Side-chain changes in an antibody Fv directed at a GRAM domain-containing protein

The target was a GRAM domain-containing protein from Bacteroidota: MSANIREKLEAEKIVKDEPAMWVDSASVMQNGRLILTSKHLVFMLNDAQNAAITIDLDTINAISNETVLVDSNIMSVTYLQYDNVKFSVLNYEDWEKAIEGQRIQPHI

The starting Fv, numbered sequentially along each chain (H: for heavy, L: for light, with target residues unprefixed), was: VH: QVQLQESGPGLVAPSQSLSITCTVSGFSLTSYEVNWVRQPPGKGLEWLGMILDNGYADYNSALKSRLSISKDNSKSQVFLKMNSLHTDDTARYYCARQEGSYFDYWGQGTTVTVSS VL: DIVLTQSPASLSASVGETVTITCRASGNLFGNVAWYQQKQGKSPQLLVYYASTLADGVPSRFSGSGSGTQYSLKINSLQPDDFGSYYCQHQNFDYATFGGGTKLEIK

Predicted starting complex, target first:
């Protein structure tokens, strides 16, 4: 992560920053970091200079645990009208609580 | 009512510096980011950079060595400075307010001509 | 960095026609796409944000769609006031970029 991105994330007040994998397709997971700020959910690939994924928290409609296995920690994020991204995270419940604590509901 | 207005020098010689002021009203610079965009005559839009509500600035990587963006929150002004001007820097320069991942309000733009 | 390729670069159409402008990206945009209209001599104005949400005051004959690497702006029933230039935009956390533009001219 470059110093410029780190400063910009800290300017938004980092709430959570952990190793994670982006589930790019059914058989492809890409290693990186998942970062929650007061405004955004950001995914950084390892050694990347730029964010790979940026989601405005105000656009998130739903967060759920992908139910492949009982101990699954694959967080599915539904945002905008019908967009979806999935992350393999260390603990789904910790991430759900963290995101819900920062999220401003869109006008229902 | 949200408004942005750019004010710049009009004509500038090559190798000199450009300074443009964006004066805003109807919102606080402590609550919204402001972006700079330019448009050469007959060409498309080029993003130059942004200044965050907390004063952190980010720049187009190709132009970063020549650009500086700053603001004065109490005067409701954002400043663009570009050094070492070329004739290719001739353009209309805009400031725009950022909401989410899009620019909801734009200034009218100010034309800068770089000519010897 | 993401590169946006708009097509067509220019387009001639008559009042009452329907046109579609496309924006193709070198990587997934994750719905972070906006469309701007620029009438000759004027500043850009927001038409669509987050790929498909119309900005306030924009007529419903404008619509945005797309996902992943491909997005479109459709204008139904062209009006005289719709002629001008159109730009797609992507903003990531740490940069923004514009498509090359599409000039829409009266036929």
């Amino acid at each position: 992560m470059s110093a410029n991105i780190r400063e910009k994330l800290e300017a938004e007040k980092i709430v959570k920053d952990e190793p994670a994998m982006w589930v790019d397709s059914a058989s492809v997971m890409q290693n990186g970091r998942l970062i929650l700020t007061s405004k955004h959910l950001v995914f950084m690939l390892n050694d990347a200079q730029n964010a790979a994924i940026t989601i405005d928290l105000d656009t998130i409609n739903a967060i759920s645990n992908e139910t492949v296995l009982v101990d699954s920690n694959i967080m599915s994020v539904t945002y905008l009208q019908y967009d979806n991204v999935k992350f393999s995270v260390l603990n789904y419940e910790d991430w759900e609580k963290a995101i819900e604590g920062q999220r401003i509901q869109p006008h229902i | 009512q949200v408004q942005l207005q750019e004010s710049g020098p009009g004509l500038v010689a090559p190798s000199q510096s450009l300074s443009i002021t964006c004066t805003v009203s109807g919102f606080s610079l402590t609550s919204y980011e402001v972006n700079w965009v330019r448009q050469p005559p007959g060409k498309g839009l080029e993003w130059l950079g942004m200044i965050l509500d907390n004063g952190y600035a980010d720049y187009n990587s190709a132009l970063k060595s020549r650009l500086s963006i700053s603001k004065d929150n109490s005067k409701s002004q954002v400043f663009l400075k570009m050094n070492s001007l070329h004739t290719d820097d001739t353009a209309r320069y805009y400031c725009a307010r950022q909401e989410g991942s899009y620019f909801d309000y734009w200034g009218q733009g100010t034309t800068v001509t770089v000519s010897s | 960095d993401i590169v946006l390729t708009q097509s067509p670069a220019s387009l001639s159409a008559s009042v009452g026609e329907t046109v579609t402008i496309t924006c193709r990206a070198s990587g997934n945009l994750f719905g972070n796409v906006a469309w701007y209209q620029q009438k000759q001599g004027k500043s850009p104005q927001l038409l669509v944000y987050y790929a498909s949400t119309l900005a306030d005051g924009v007529p419903s004959r404008f619509s945005g769609s797309g996902s992943g690497t491909q997005y479109s702006l459709k204008i139904n029933s062209l009006q005289p006031d719709d002629f001008g230039s159109y730009y797609c935009q992507h903003q990531n956390f740490d940069y923004a970029t514009f498509g090359g533009g599409t000039k829409l001219e009266i036929k």

All structures and effects described here were predicted, and none was measured.

The first variant carried L:F30Y in CDR-L1, where the phenylalanine lay against W22, I53 and V85 and its backbone hydrogen-bonded to Y79. The change was predicted to be strongly destabilizing for binding, and the starting design remained the reference, the best design so far. The variant could not be placed reliably on the target. Since tyrosine adds only a hydroxyl, this nonpolar patch may accommodate polar groups poorly.

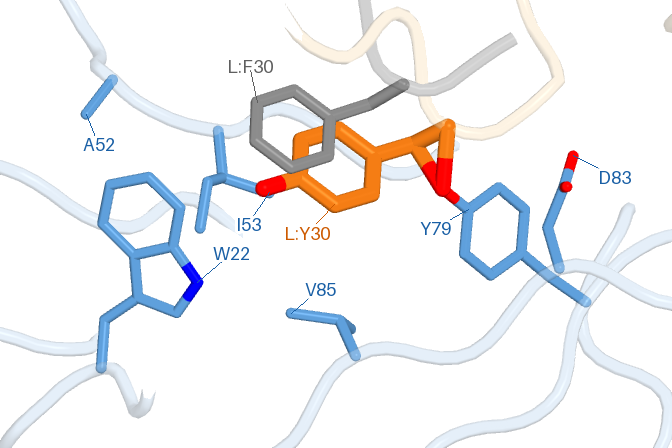
L:F30Y beside target W22, I53, Y79 and V85, with the old side chain in gray, the new one in orange and target residues in blue. Each close-up shows one of several predicted models, with close polar atoms joined by dashes; the text counts only contacts that most of the models share.

The next variant combined H:G100K in CDR-H3, where glycine only grazed D56, with L:Y95L in CDR-L3, where tyrosine rested on N50. Benchmarked against the reference, it ranked higher for predicted binding, and both changes were carried forward. H:K100 formed salt bridges with target D56 and D58, while L:L95 kept the N50 contact. A positive charge beside two carboxylates was a plausible source of the gain, although neither change was tested alone.

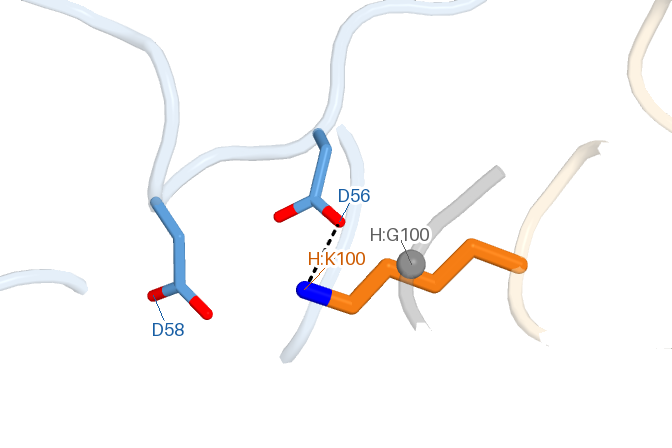
H:G100K with target D56 and D58.

H:Y56K in CDR-H2 was then paired with L:D94E in CDR-L3. The tyrosine had touched E7, while the aspartate had contacted I5 and N50 and hydrogen-bonded to N50 and the A51 backbone. With both changes in place, the binder was predicted to underperform the reference. H:K56 gained a salt bridge to E7, but L:E94 lost the I5 contact and the N50 hydrogen bond, and L:L95 parted from N50. The longer acid may have unsettled CDR-L3 by more than the new ion pair could repay.

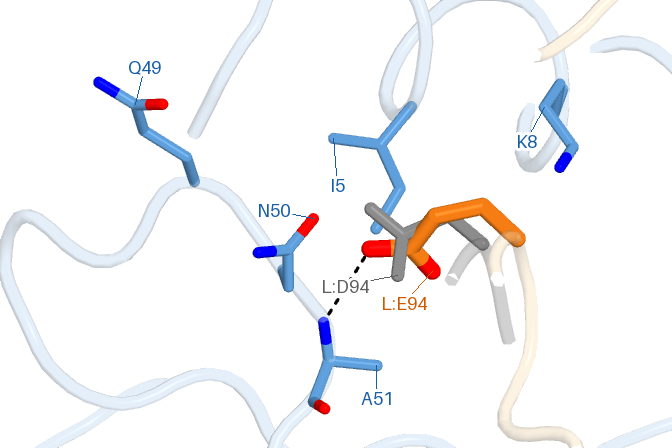
L:D94E with target I5, N50 and A51.

L:F30N replaced the ring that lay on W22 and I53 with a small amide. This variant was predicted to bind the target far worse than the reference. Asparagine still touched I53 and added a hydrogen bond to Y79, but no longer reached W22. A polar bond was apparently a poor substitute for aromatic packing here.

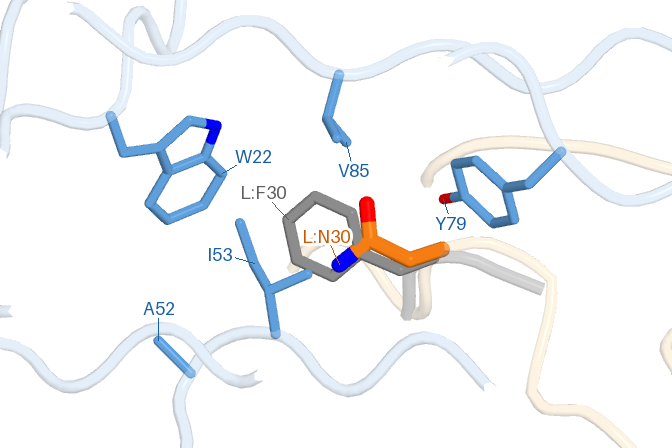
L:F30N with target W22, I53 and Y79.

L:F30Y was next tried on the current reference, again altering the ring next to W22 and I53. The computed verdict was a large destabilization of binding. As before, no dependable bound arrangement emerged, which suggested that the difficulty lay with the hydroxyl in either background.

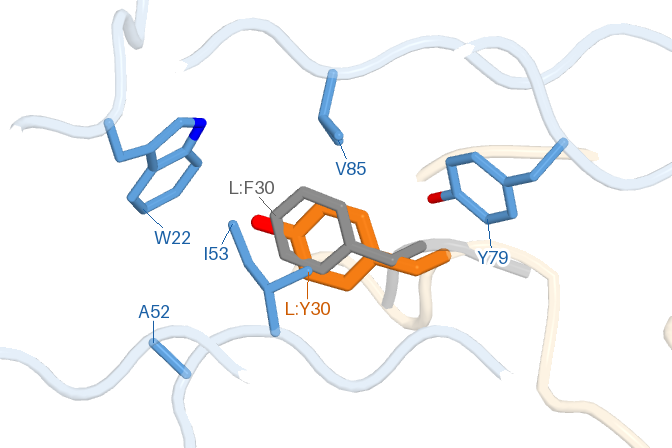
L:F30Y with target W22, I53, Y79 and V85.

Another variant joined L:Y50W to L:N92Y. In CDR-L2, L:Y50 had hydrogen-bonded to D56 and leaned on T59 and L80, while in CDR-L3, L:N92 had hydrogen-bonded to the A51 backbone. The pair ranked far below the reference for predicted binding. The complex was too uncertain for new contacts to be assigned. Both changes put bulkier side chains at hydrogen-bonding positions, so either could have spoiled the fit.

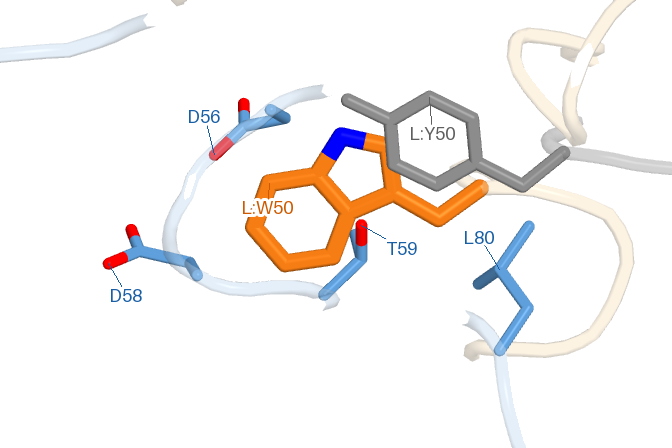
L:Y50W with target D56, T59 and L80.

L:G31K added a side chain in CDR-L1, where glycine had made only marginal contact with L80 and D83. With this change, the binder outperformed the reference in the predictions and took its place. The lysine lay along both residues and formed a salt bridge with D83. Heavy-chain contacts with K8, A11 and K39 also appeared. Lysine probably suited the site because its methylene groups could cover the leucine while its amine met the carboxylate.

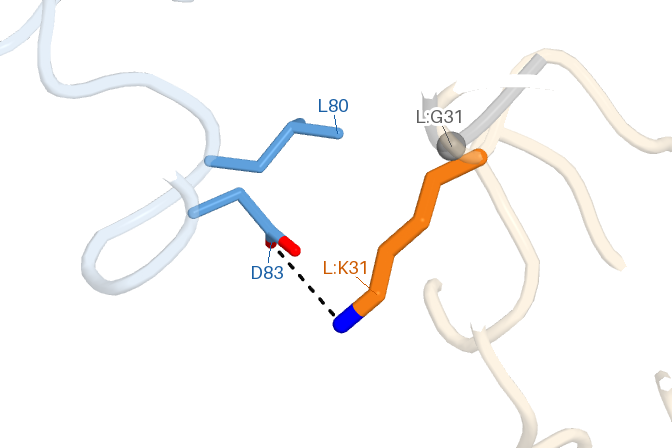
L:G31K with target L80 and D83.

L:N92L and L:F93Y were introduced together. The asparagine had hydrogen-bonded to T54 and the A51 backbone, and the phenylalanine had nestled among I5, K8, L9, E12, H40, V42 and T54. The variant was predicted to bind much less well than the reference. Leucine lost both hydrogen bonds, while tyrosine gained bonds to E12 and the K8 backbone but stopped packing against V42 and T54. The cost could have come from the missing amide, the altered seating of the ring, or both.

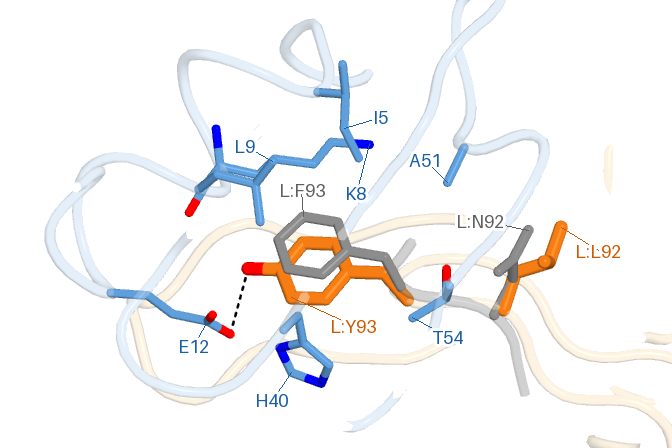
L:F93Y and L:N92L with target K8, E12, H40, A51 and T54.

H:N54Y, at a CDR-H2 residue hydrogen-bonded to the A11 backbone, was combined with L:F93H in the pocket lined by I5, L9 and V42. Together they were predicted to destabilize binding severely. No trustworthy pose was obtained. The smaller, more polar histidine may have filled the pocket poorly, but its effect could not be separated from that of the tyrosine.

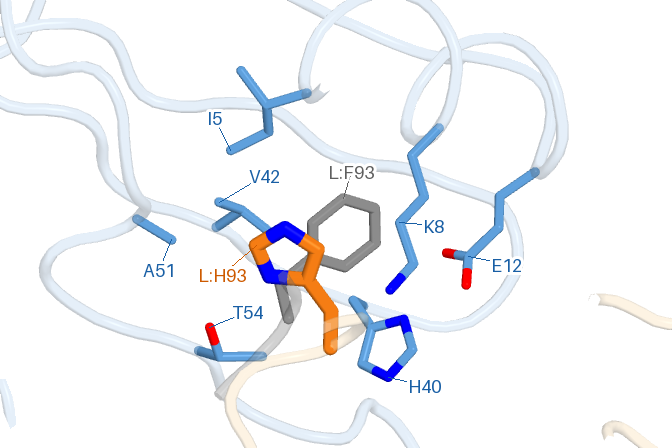
L:F93H laid onto the reference pose, with target I5, K8, E12, H40, V42 and T54.

H:N54S and L:D94T altered, respectively, the amide bonded to A11 and the acid that touched I5 and N50 and bonded to the A51 backbone. Against the reference, this variant ranked much lower for modelled binding. Serine merely brushed A11, threonine merely brushed K8, and the neighbouring L:F93 lost its V42 contact and its backbone bond to K8. The new side chains were perhaps too short to reach the former partners.

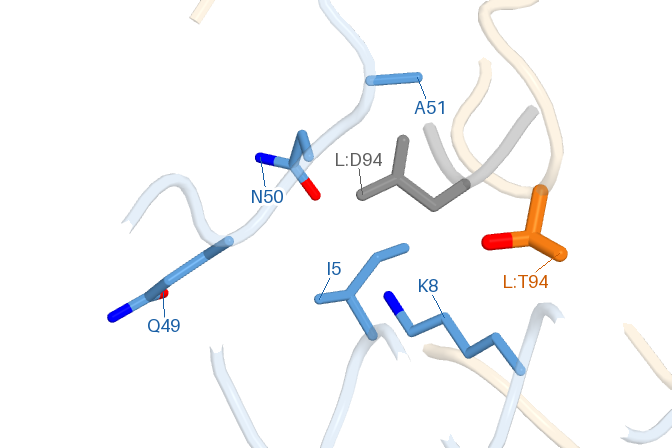
L:D94T with target I5, K8, N50 and A51.

L:F30W enlarged the ring on W22 and I53, and the accompanying L:L95P replaced the leucine on N50. With these in place, the binder was expected to underperform the reference. Tryptophan kept both contacts, but proline left N50, and the salt bridges from H:E33 and H:D53 to K39 disappeared. The larger ring or the more constrained loop may have shifted the Fv enough to affect the heavy chain.

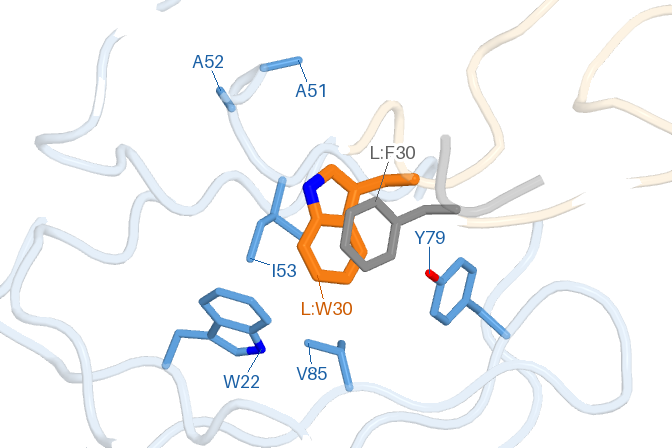
L:F30W with target W22, I53 and Y79.

H:D58S removed a CDR-H2 carboxylate that had formed a salt bridge with K8. The variant was predicted to bind worse than the reference. Serine made little contact, K8 paired with L:D94 instead, and L:F93 again lost its V42 contact and its backbone bond to K8. In this background, the aspartate seemed to help position K8 beside the phenylalanine.

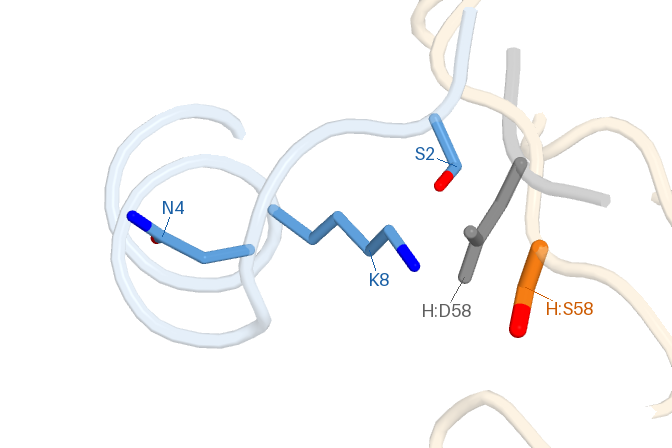
H:D58S with target S2, N4 and K8.

H:Y56K was then combined with L:L95Y, which restored the starting residue. H:Y56 had rested on E7 and K8 and hydrogen-bonded to the N4 backbone, and L:L95 had touched N50. The pair was predicted to be stabilizing for binding, and this variant became the reference. H:K56 lay against E7 without a salt bridge, and L:Y95 scarcely reached N50. Nearby, K8 exchanged H:D58 for H:E33 as its ionic partner, H:E33 left K39, and H:L52 gained contacts with E7 and A11. The benefit may have come from this wider rearrangement. Because H:Y56K had also been part of a lower-ranked variant, its value probably depended on the accompanying change.

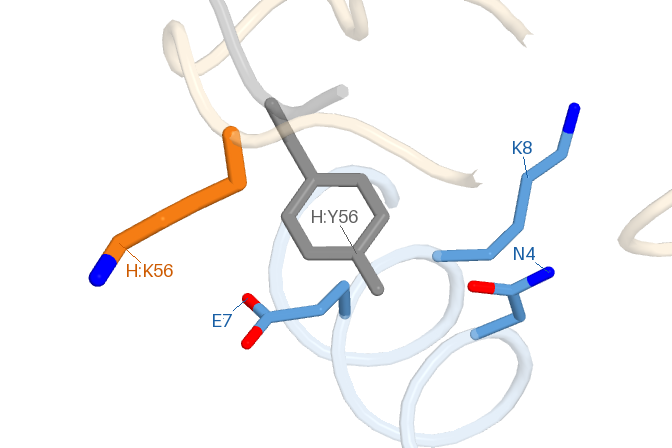
H:Y56K with target N4, E7 and K8.

H:D53R and H:N54Y changed adjacent CDR-H2 residues, the first salt-bridged to K39 and the second resting on A11. Benchmarked against the reference, the variant ranked far lower for predicted binding. Arginine put a positive charge near K39, tyrosine kept the A11 contact, and the bridge between H:E33 and K8 was lost. Turning attraction into repulsion was a likely cause, although the tyrosine may have contributed.

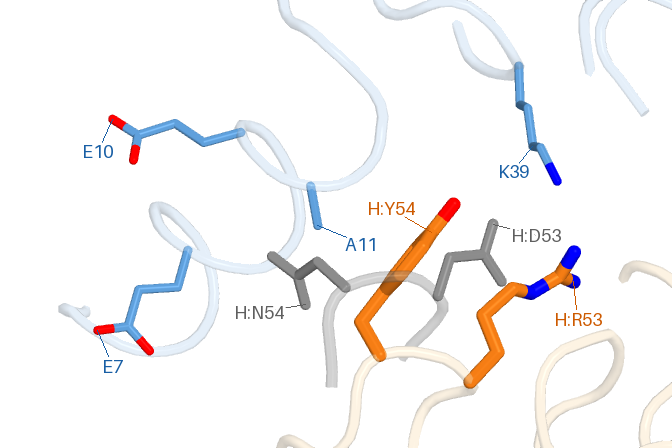
H:D53R and H:N54Y with target E7, E10, A11 and K39.

H:L52W replaced the CDR-H2 leucine lying across E7, K8 and A11, while H:K100G removed the lysine paired with target D58. With both in place, the binder fell far short of the reference in predicted binding. Tryptophan contacted N4, I5 and K8 instead, and glycine left target D58 without that salt bridge. A poorer fit along the target helix and the lost ion pair could each have played a part.

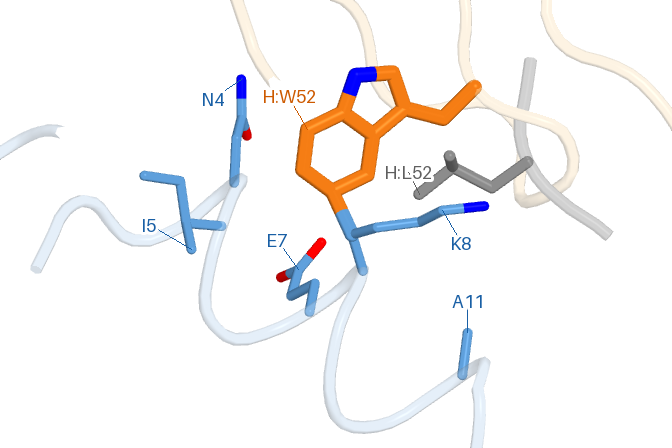
H:L52W with target N4, I5, E7, K8 and A11.

L:Y95N changed a tyrosine that had only a glancing contact with N50. The variant was predicted to bind far worse than the reference. Asparagine touched N50 just as lightly, so direct contacts did not explain the result. The loss of heavy-chain interactions with N4, K8 and A11 hinted that a large residue here supported the binding surface indirectly.

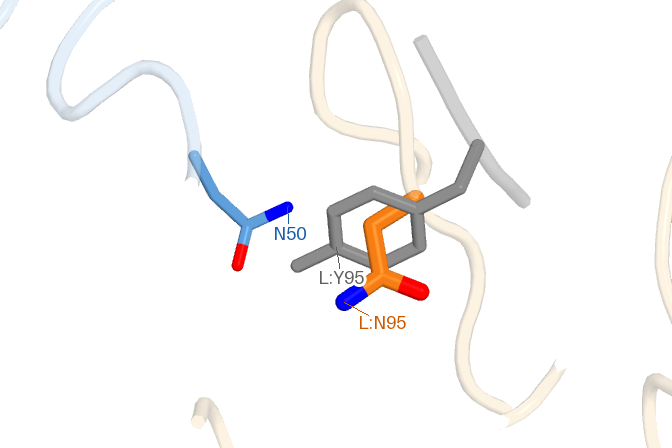
L:Y95N with target N50.

The best design overall therefore carried H:Y56K, H:G100K and L:G31K, with L:Y95 restored, and ranked far above the starting Fv for predicted binding. Its sequence was: VH: QVQLQESGPGLVAPSQSLSITCTVSGFSLTSYEVNWVRQPPGKGLEWLGMILDNGKADYNSALKSRLSISKDNSKSQVFLKMNSLHTDDTARYYCARQEKSYFDYWGQGTTVTVSS VL: DIVLTQSPASLSASVGETVTITCRASGNLFKNVAWYQQKQGKSPQLLVYYASTLADGVPSRFSGSGSGTQYSLKINSLQPDDFGSYYCQHQNFDYATFGGGTKLEIK

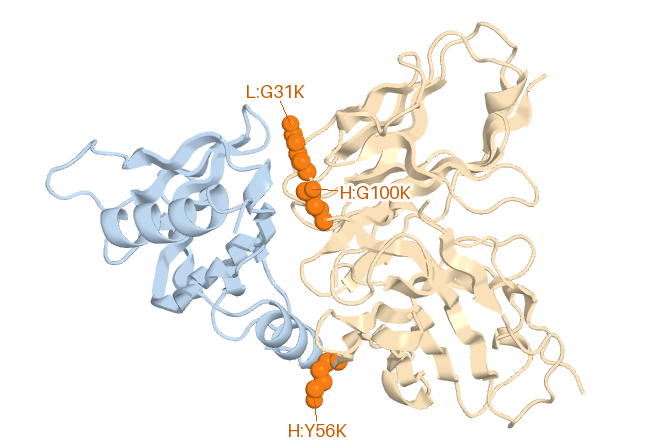
The final complex, with the target in pale blue, the binder in pale orange and the side chains that differ from the start as orange spheres.

Taken together, the predictions favored a binder with two phenylalanine anchors: L:F30 on W22 and I53, and L:F93 among I5, L9, H40 and V42. Around them, they favored complementary charges, with lysines at L:31 and H:100 facing target D83 and D58, and acids at H:33 and H:53 facing K8 and K39. Of the retained changes, only L:G31K was shown to help on its own. The preferred design also kept the hydrogen-bonding residues L:Y50, L:N92 and L:D94, set H:L52, H:N54, H:K56 and H:D58 along the target's first helix, and had a bulky residue at L:95.

The clearest things to avoid, because single changes lowered predicted binding, were tyrosine or asparagine at L:30, asparagine at L:95 and serine at H:58. Polar rings at L:93, a positive charge at H:53 and larger aromatics at L:30, L:50, L:92, H:52 or H:54 also appeared unfavorable, but were examined only alongside other changes.